# Fitting a minibinder to the edge of a β-sheet

The target is an ATP-binding protein, or possibly one domain of it: MESEVGALSLRAMGWARSFSVHRGAREARRWSLEHLDALKWTAQAPDTVHSILLTVSELVTNAHVHAGSTAQLVLTWDGRCLHVSVADSDPFLPAPGEAGTGATSGRGLAIVDALADDWDAHAFHGGKTITACFHPTDGPSPHITHGSGGWREPGR

The starting design is a 65-residue minibinder: MKERIEKIKAKFKAKGSSEPINLTIELRRLGEDQFEFVARASKGNKPLALSVMARLISILLKELR

Predicted complex (target, then binder):
Amino acid sequence: MESEVGALSLRAMGWARSFSVHRGAREARRWSLEHLDALKWTAQAPDTVHSILLTVSELVTNAHVHAGSTAQLVLTWDGRCLHVSVADSDPFLPAPGEAGTGATSGRGLAIVDALADDWDAHAFHGGKTITACFHPTDGPSPHITHGSGGWREPGR
Amino acid sequence: MKERIEKIKAKFKAKGSSEPINLTIELRRLGEDQFEFVARASKGNKPLALSVMARLISILLKELR
Repeated sequence: MESEVGALSLRAMGWARSFSVHRGAREARRWSLEHLDALKWTAQAPDTVHSILLTVSELVTNAHVHAGSTAQLVLTWDGRCLHVSVADSDPFLPAPGEAGTGATSGRGLAIVDALADDWDAHAFHGGKTITACFHPTDGPSPHITHGSGGWREPGR
Repeated sequence: MKERIEKIKAKFKAKGSSEPINLTIELRRLGEDQFEFVARASKGNKPLALSVMARLISILLKELR
């Protein structure tokens, strides 16, 4: 997938932690919730927070159980979307629609696909990263405006 | 405690694209697990930029422990 929309500029903040195979997805979910509470919108969007936490659980479980790998979890807030990224050491990418890619591809990613606004996976030397994004449904709308240098009055 | 801005430049090609993507990340650690960053890419590919960023942050957090 490529985009020809032009240059990207992204300002964000977030949290990152590694979760070894001996720590369950429950611990990653609790860590995630503690940090999500620091975002202003999460108190007003409990369904989005629940979707984020379930996605954390599925992606960390995928790393632990199916990749046999420590899960590198990163939560990123860019002012508009919350991104959940999990990196592991298995560079095999999940392919959309591959019925034979194992139970993980058929269940965990199906859940992520149903919950996230979008998701993607990228292979790198030594592993892969899966990233899913979530827009708050009931929180304040971050003002991620506008074409670069182009201001227009909305609706007028 | 000393906070540092890490500036990282990377160049990579997305599958199916003939043009490389240049990525610059300025990363600042704000706490044990916490960071902020500004990322710029020569071409809009936010999912790839975030994936690269997640791997770099994971590596840097290990090195800073």

The site is a β-sheet with an exposed edge. The binder's third strand pairs with it through backbone hydrogen bonds, from target Leu8 to Ala16. A binder helix lies across the sheet's face, where the target offers hydrophobic Leu10 and Val74, polar Thr76 and Thr131, and the rings of His83, His122 and Phe124.

All structures and binding effects here are a prediction model's presumably reasonable guesses, not measurements. Each mutant carries several swaps in the binder and is compared with the incumbent, the best design so far, from which it is made.

## Mutant 1

Aspartate in place of Glu36, arginine in place of Lys43 and phenylalanine in place of Leu48 are expected to leave affinity about the same. Positions 36 and 48 still rest on target Met13 and His122. The salt bridge from position 43 to target Glu4 disappears, perhaps offset by a new hydrogen bond from binder Ser51 to target Thr131.

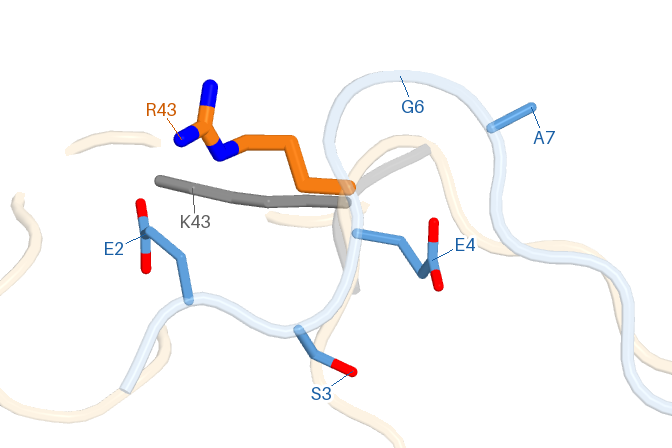
Arginine (orange) in place of Lys43 (gray), with target Glu4, Gly6 and Ala7 in blue. Only one of the repeated predictions is pictured each time, with dashes for its possible hydrogen bonds; the text counts only contacts that most of the models share.

## Mutant 2

Isoleucine in place of Gln34, leucine in place of Phe37, alanine in place of Gly44 and glutamate in place of Ser51 are predicted to destabilize the complex. Leu37 keeps the backbone pairing but loses the ring's packing against target Leu10, Ala12 and Thr76. Glu51 gives up serine's hydrogen bond to target His122. Either loss could contribute.

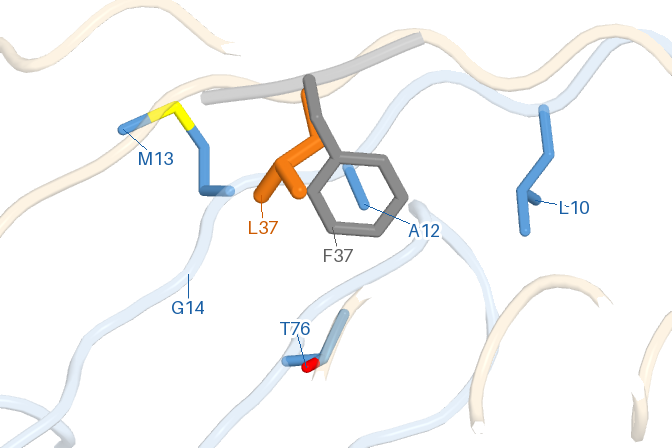
Leucine in place of Phe37, with target Leu10, Ala12 and Thr76.

## Mutant 3

With isoleucine in place of Val38, tyrosine in place of Leu50 and lysine in place of Arg55, predicted affinity hardly moves. Position 50 lets go of target Leu10, His83 and Thr131, and position 55 leaves target Phe124. The contacts do not explain why this is tolerated.

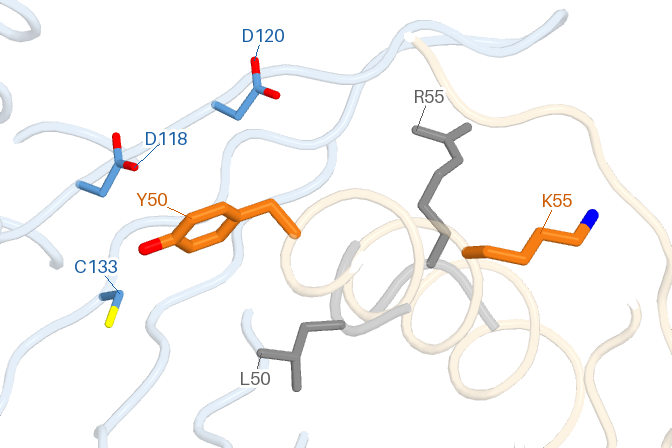
Tyrosine and lysine overlaid on Leu50 and Arg55, with target Asp118, Asp120 and Cys133.

## Mutant 4

Asparagine in place of Val38, valine in place of Arg40, glutamine in place of Gly44 and isoleucine in place of Leu50 are expected to enhance affinity. Asn38 hydrogen-bonds to target Arg11, while Gln44 bonds to the target's Ala7 backbone and leans on its Leu8. Ile50 still covers target Leu10 and His83. The new amides plausibly suit this exposed edge, though no swap is tested alone. This mutant becomes the incumbent.

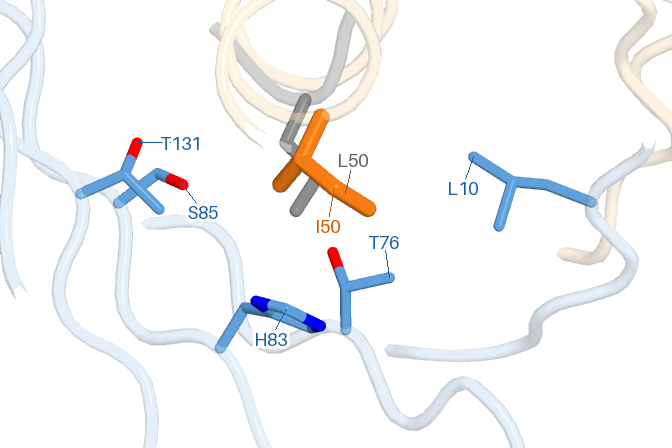
Isoleucine in place of Leu50, with target Leu10, His83 and Thr131.

## Mutant 5

Leucine in place of Asp33, methionine in place of Leu48, glutamine in place of Arg55 and histidine in place of Lys62 are computed to be unfavorable. Leucine can form neither aspartate's salt bridge with target Arg17 nor its hydrogen bond to target Trp31, which may be the cost. Gln55 also trades a hydrogen bond to the target's His125 backbone for one to its Thr129.

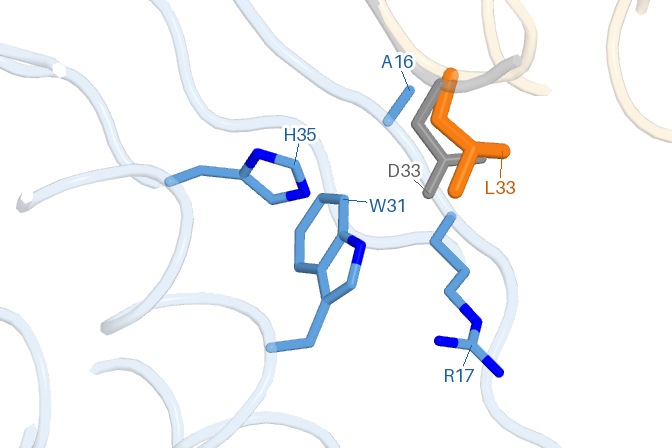
Leucine in place of Asp33, with target Arg17 and Trp31.

## Mutant 6

Asparagine in place of both Phe35 and Glu36, with threonine in place of Phe37, is predicted to destabilize the complex severely. The binder can no longer be placed reliably. The phenylalanines had covered the target's edge strand and its Val74 and Thr76, a surface that small polar side chains probably cannot bury.

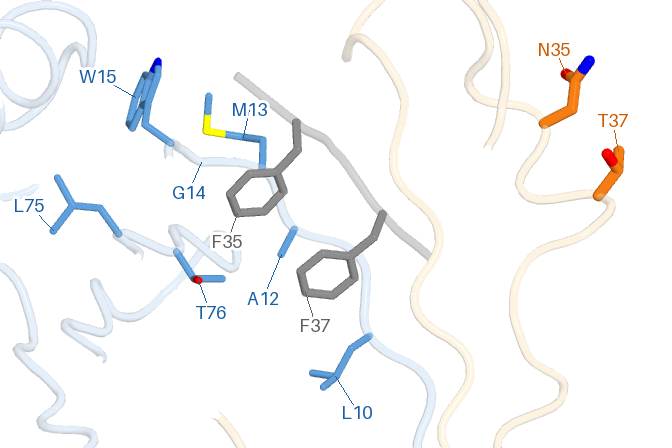
Asparagine and threonine in place of Phe35 and Phe37, overlaid on the incumbent's pose, with target Ala12, Trp15 and Thr76.

## Mutant 7

Tryptophan in place of Phe35, histidine in place of Glu36, aspartate in place of Ser42 and glycine in place of Ala49 are computed to be roughly neutral. The binder docks differently: position 35 pairs with target Ala16 instead of Gly14, and His36 meets target Trp15. The result therefore says little about whether tryptophan fits phenylalanine's old spot.

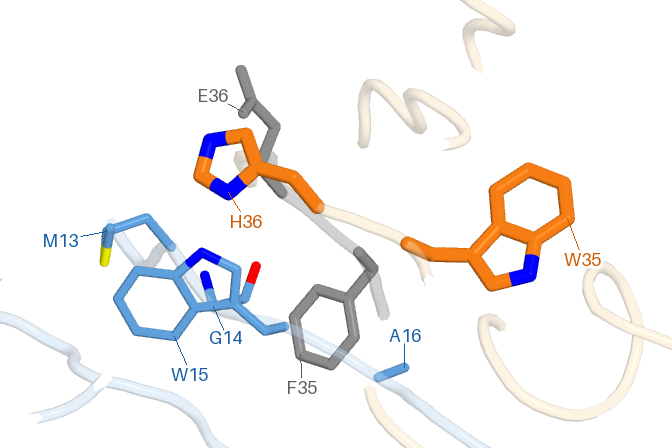
Tryptophan and histidine overlaid on Phe35 and Glu36, with target Met13 through Ala16.

## Mutant 8

Asparagine in place of Asp33, leucine in place of Glu36, proline in place of Val40 and glutamate in place of Arg65 are expected to reduce affinity. Asn33 keeps its backbone pairing but loses target Arg17 and Trp31. Binder Gln44 also releases target Ala7 and Leu8, possibly because proline distorts the strand leading to it.

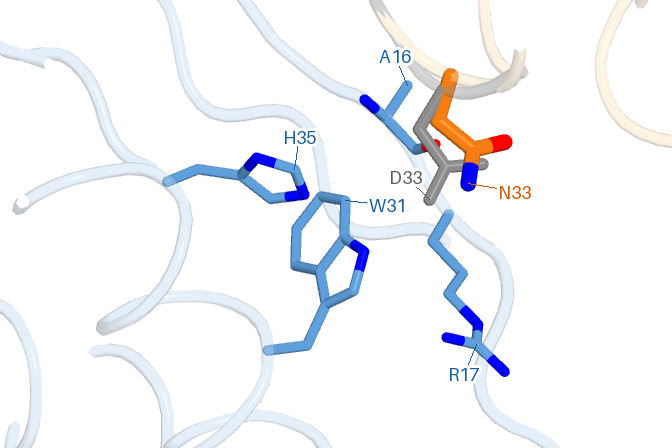
Asparagine in place of Asp33, with target Ala16, Arg17 and Trp31.

## Mutant 9

Phenylalanine in place of Glu36, aspartate in place of Asn38, methionine in place of Gln44 and lysine in place of Leu48 leave predicted stability much as it is. The strand slides, and positions 38, 44 and 48 lose their partners. New contacts may compensate: Phe36 reaches target Trp15, and binder Gln34 hydrogen-bonds to target Trp31.

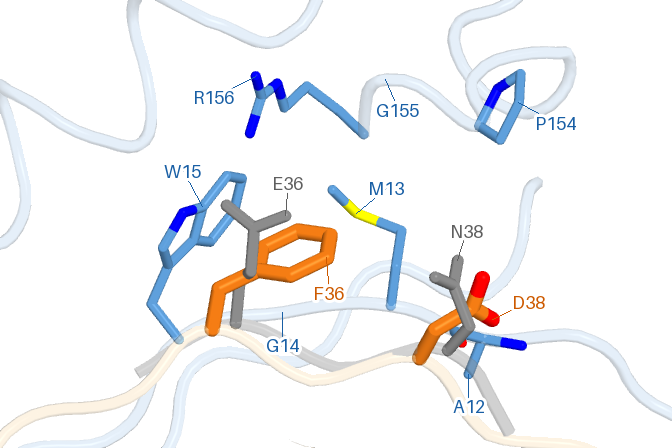
Phenylalanine and aspartate overlaid on Glu36 and Asn38, with target Ala12 through Trp15.

## Mutant 10

Tryptophan in place of Phe12, valine in place of Ser42, lysine in place of Met53 and isoleucine in place of Ala54 make little difference to expected affinity. In a different pose, position 12 leaves target Phe124, Val42 and Lys53 hydrogen-bond to target Ser9, and position 54 moves from target Val74 to Thr76 and His83. Gains and losses seem to cancel.

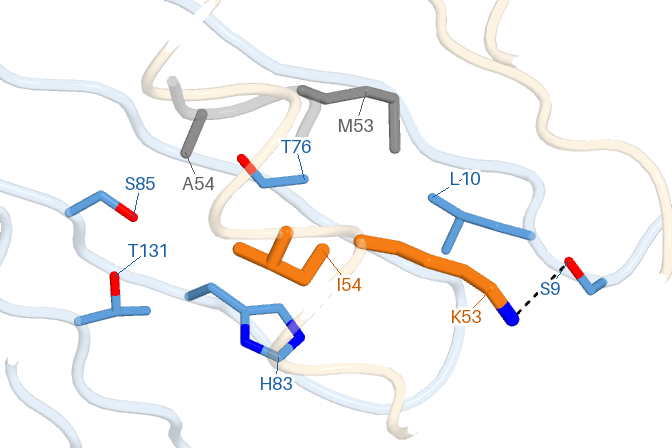
Isoleucine and lysine overlaid on Ala54 and Met53, with target Ser9, Leu10, Thr76 and His83.

## Mutant 11

Tyrosine in place of Phe35, arginine in place of Lys43 and tryptophan in place of Gln44 are computed to be unfavorable. Tyr35 loses touch with target Met13 and Val74, suggesting that its hydroxyl changes how the ring sits. Trp44 lies against target Leu8 and Leu10 but forfeits the hydrogen bond to target Ala7.

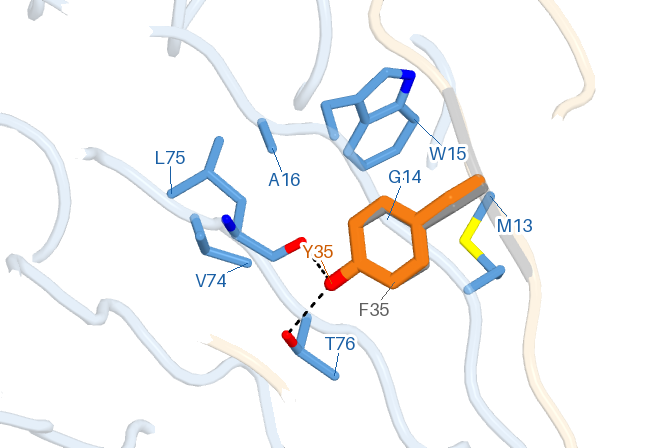
Tyrosine in place of Phe35, with target Met13, Trp15 and Val74.

## Mutant 12

Valine in place of Ala14, glutamate in place of Gln34 and methionine in place of Pro47 are predicted to stabilize the complex. Where proline only grazed the target, the long, flexible methionine reaches its Trp119, Asp120, Thr131 and Cys133. Glu34 hydrogen-bonds to target Trp31 and His35. Both plausibly help, whereas Val14 makes no lasting contact. The strand also slides by two residues, so binder Phe35 pairs with target Ala16. All three swaps carry forward.

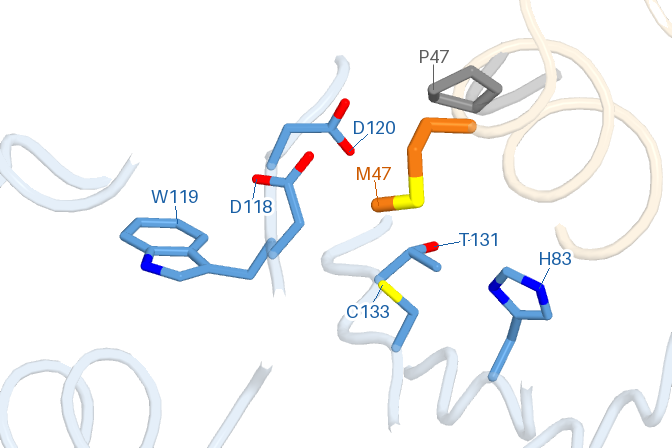
Methionine in place of Pro47, with target Trp119, Asp120, Thr131 and Cys133.

## Mutant 13

Proline in place of Glu36, isoleucine in place of Val40, arginine in place of Lys43 and aspartate in place of Ser51 are expected to reduce affinity. Arg43 loses the backbone pairing with target Leu8. Asp51 hydrogen-bonds to target His122 instead of Thr131, and its charge may sit poorly near target Asp120. Proline could also strain the strand.

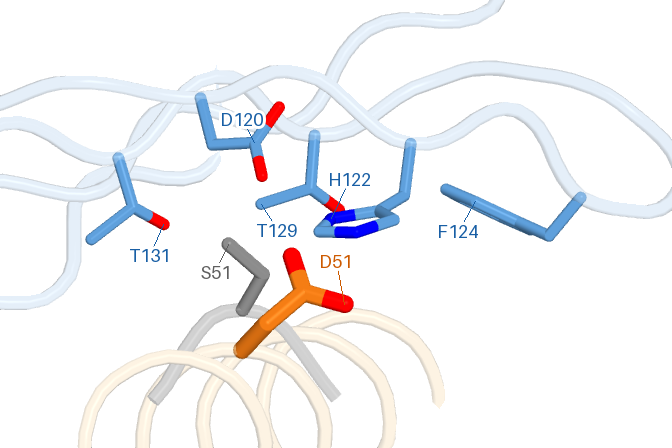
Aspartate in place of Ser51, with target Asp120, His122 and Thr131.

## Mutant 14

Serine in place of Phe37, glutamine in place of Val40, asparagine in place of Lys43 and leucine in place of Ile50 are predicted to destabilize the complex. In the incumbent, Phe37 covers target Met13 through Trp15, Val74 and Thr76, whereas serine offers only backbone pairing. Positions 43 and 50 shed contacts too, and Gln40's new hydrogen bond to target Ser9 apparently cannot make up the difference.

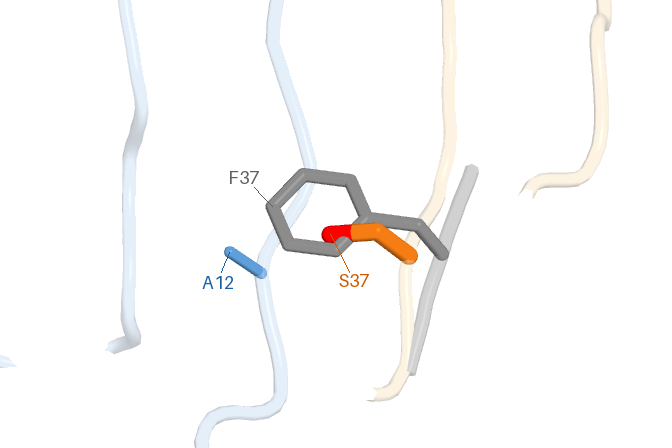
Serine overlaid on Phe37, with target Ala12.

## Mutant 15

Histidine in place of Glu34, glutamate in place of Phe35, glycine in place of Ala39 and leucine in place of Val40 are computed to be strongly unfavorable. No trustworthy pose emerges. Possible causes include losing Glu34's bonds to target Trp31 and His35, exchanging a ring for a charge, and loosening the paired strand with glycine.

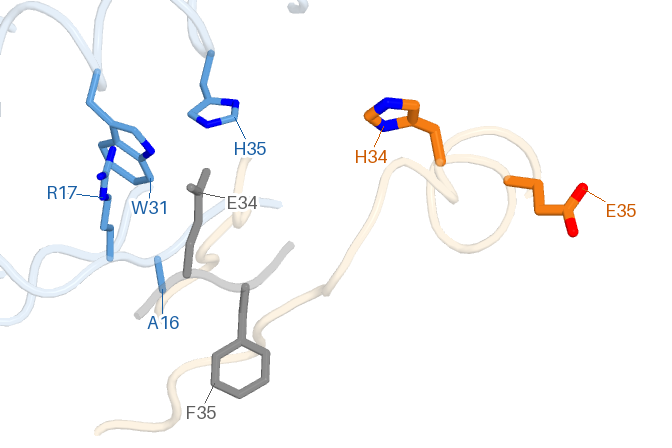
Histidine and glutamate in place of Glu34 and Phe35, overlaid on the incumbent's pose, with target Ala16, Trp31 and His35.

## Mutant 16

With arginine in place of both Glu36 and Lys46, and alanine in place of Ser58, expected affinity holds steady. Arg36 settles on target Trp15, and Ala58 keeps the contact with target Gln72. Arg46 preserves the salt bridge to target Asp78 but approaches target Arg80, so repulsion may offset the extra packing.

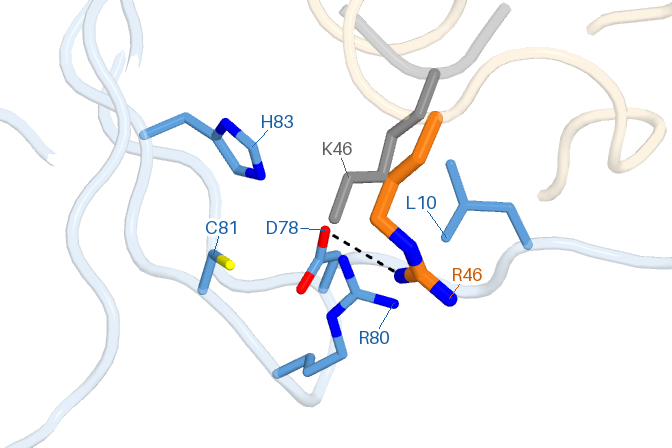
Arginine in place of Lys46, with target Leu10, Asp78 and Arg80.

## Mutant 17

Valine in place of Asp33, arginine in place of Lys46, aspartate in place of Leu48 and glutamate in place of Val52 are expected to enhance affinity. The new side chains hardly explain it: Arg46 and Asp48 sit near like charges, target Arg80 and Asp120, and Glu52 leaves target Phe124.

The gain may come from a shift in pose. The strand returns to its original register, with strand-friendly Val33 opposite target Ala16, and binder Glu32 takes over the hydrogen bonds to target Trp31 and His35. This mutant becomes the incumbent.

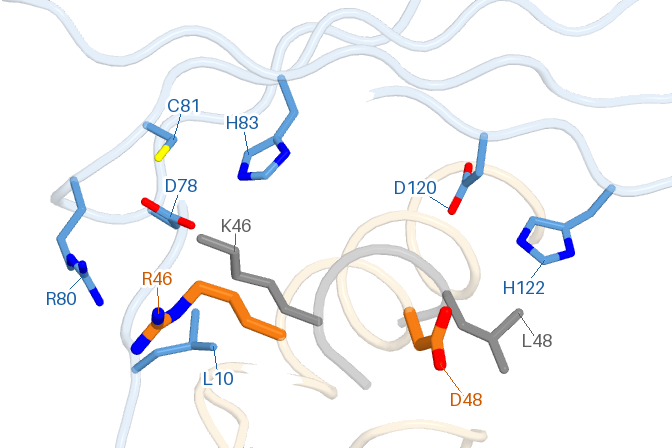
Arginine and aspartate in place of Lys46 and Leu48, with target Leu10, Arg80 and Asp120.

## Mutant 18

Tyrosine in place of Phe35, proline in place of Ala39 and methionine in place of Ala41 are predicted to destabilize the complex greatly. Tyr35 gains hydrogen bonds to target Leu75 and Thr76, but positions 39 and 41 lose their backbone pairing with target Leu10 and Leu8. Proline has no amide hydrogen to donate, so it probably unzips this end of the strand.

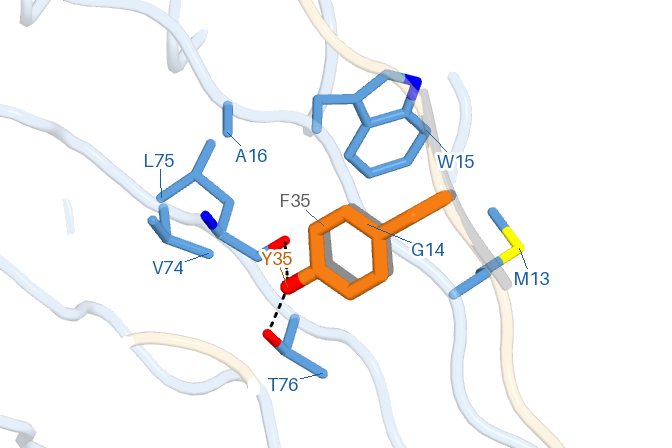
Tyrosine in place of Phe35, with target Val74, Leu75 and Thr76.

## What this target wants

The best design overall is mutant 17, which includes the swaps of mutants 4 and 12 and is computed to be far more favorable than the start: MKERIEKIKAKFKVKGSSEPINLTIELRRLGEVEFEFNAVASKQNRMDAISEMARLISILLKELR

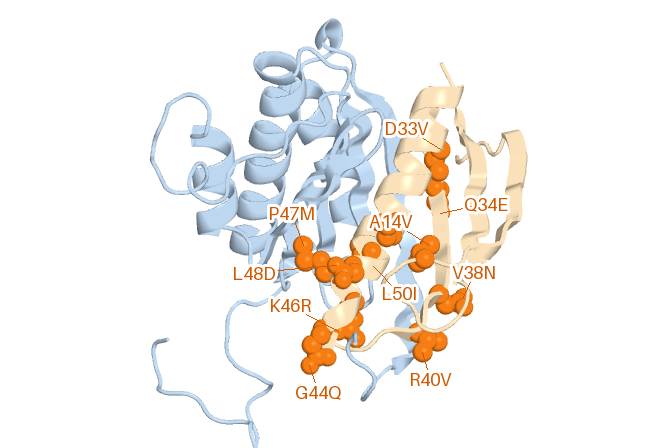
The final complex, with the target pale blue, the binder pale orange and side chains that differ from the start as orange spheres.

The predictions favor an unbroken binder strand, with positions 33, 35, 37, 39 and 41 paired to the target's edge. They favor phenylalanine at 35 and 37, covering that edge and target Val74 and Thr76. Every incumbent also offers target Trp31 a carboxylate, from position 32, 33 or 34, so the interaction seems to matter more than which residue supplies it.

On the binder's helix, the favored pattern is a long hydrophobic side chain at 47, reaching target Trp119 and Thr131, an aliphatic one at 50 against target His83, and a small, neutral hydrogen-bonding one at 51. Positions 36 and 48 appear to accept varied chemistry.

Because the swaps come in groups, the warnings rest on recurring patterns. The predictions disfavor mutants with an acid at 51, a smaller side chain at 37, asparagine, glutamate or tyrosine at 35, or proline within the pairing strand.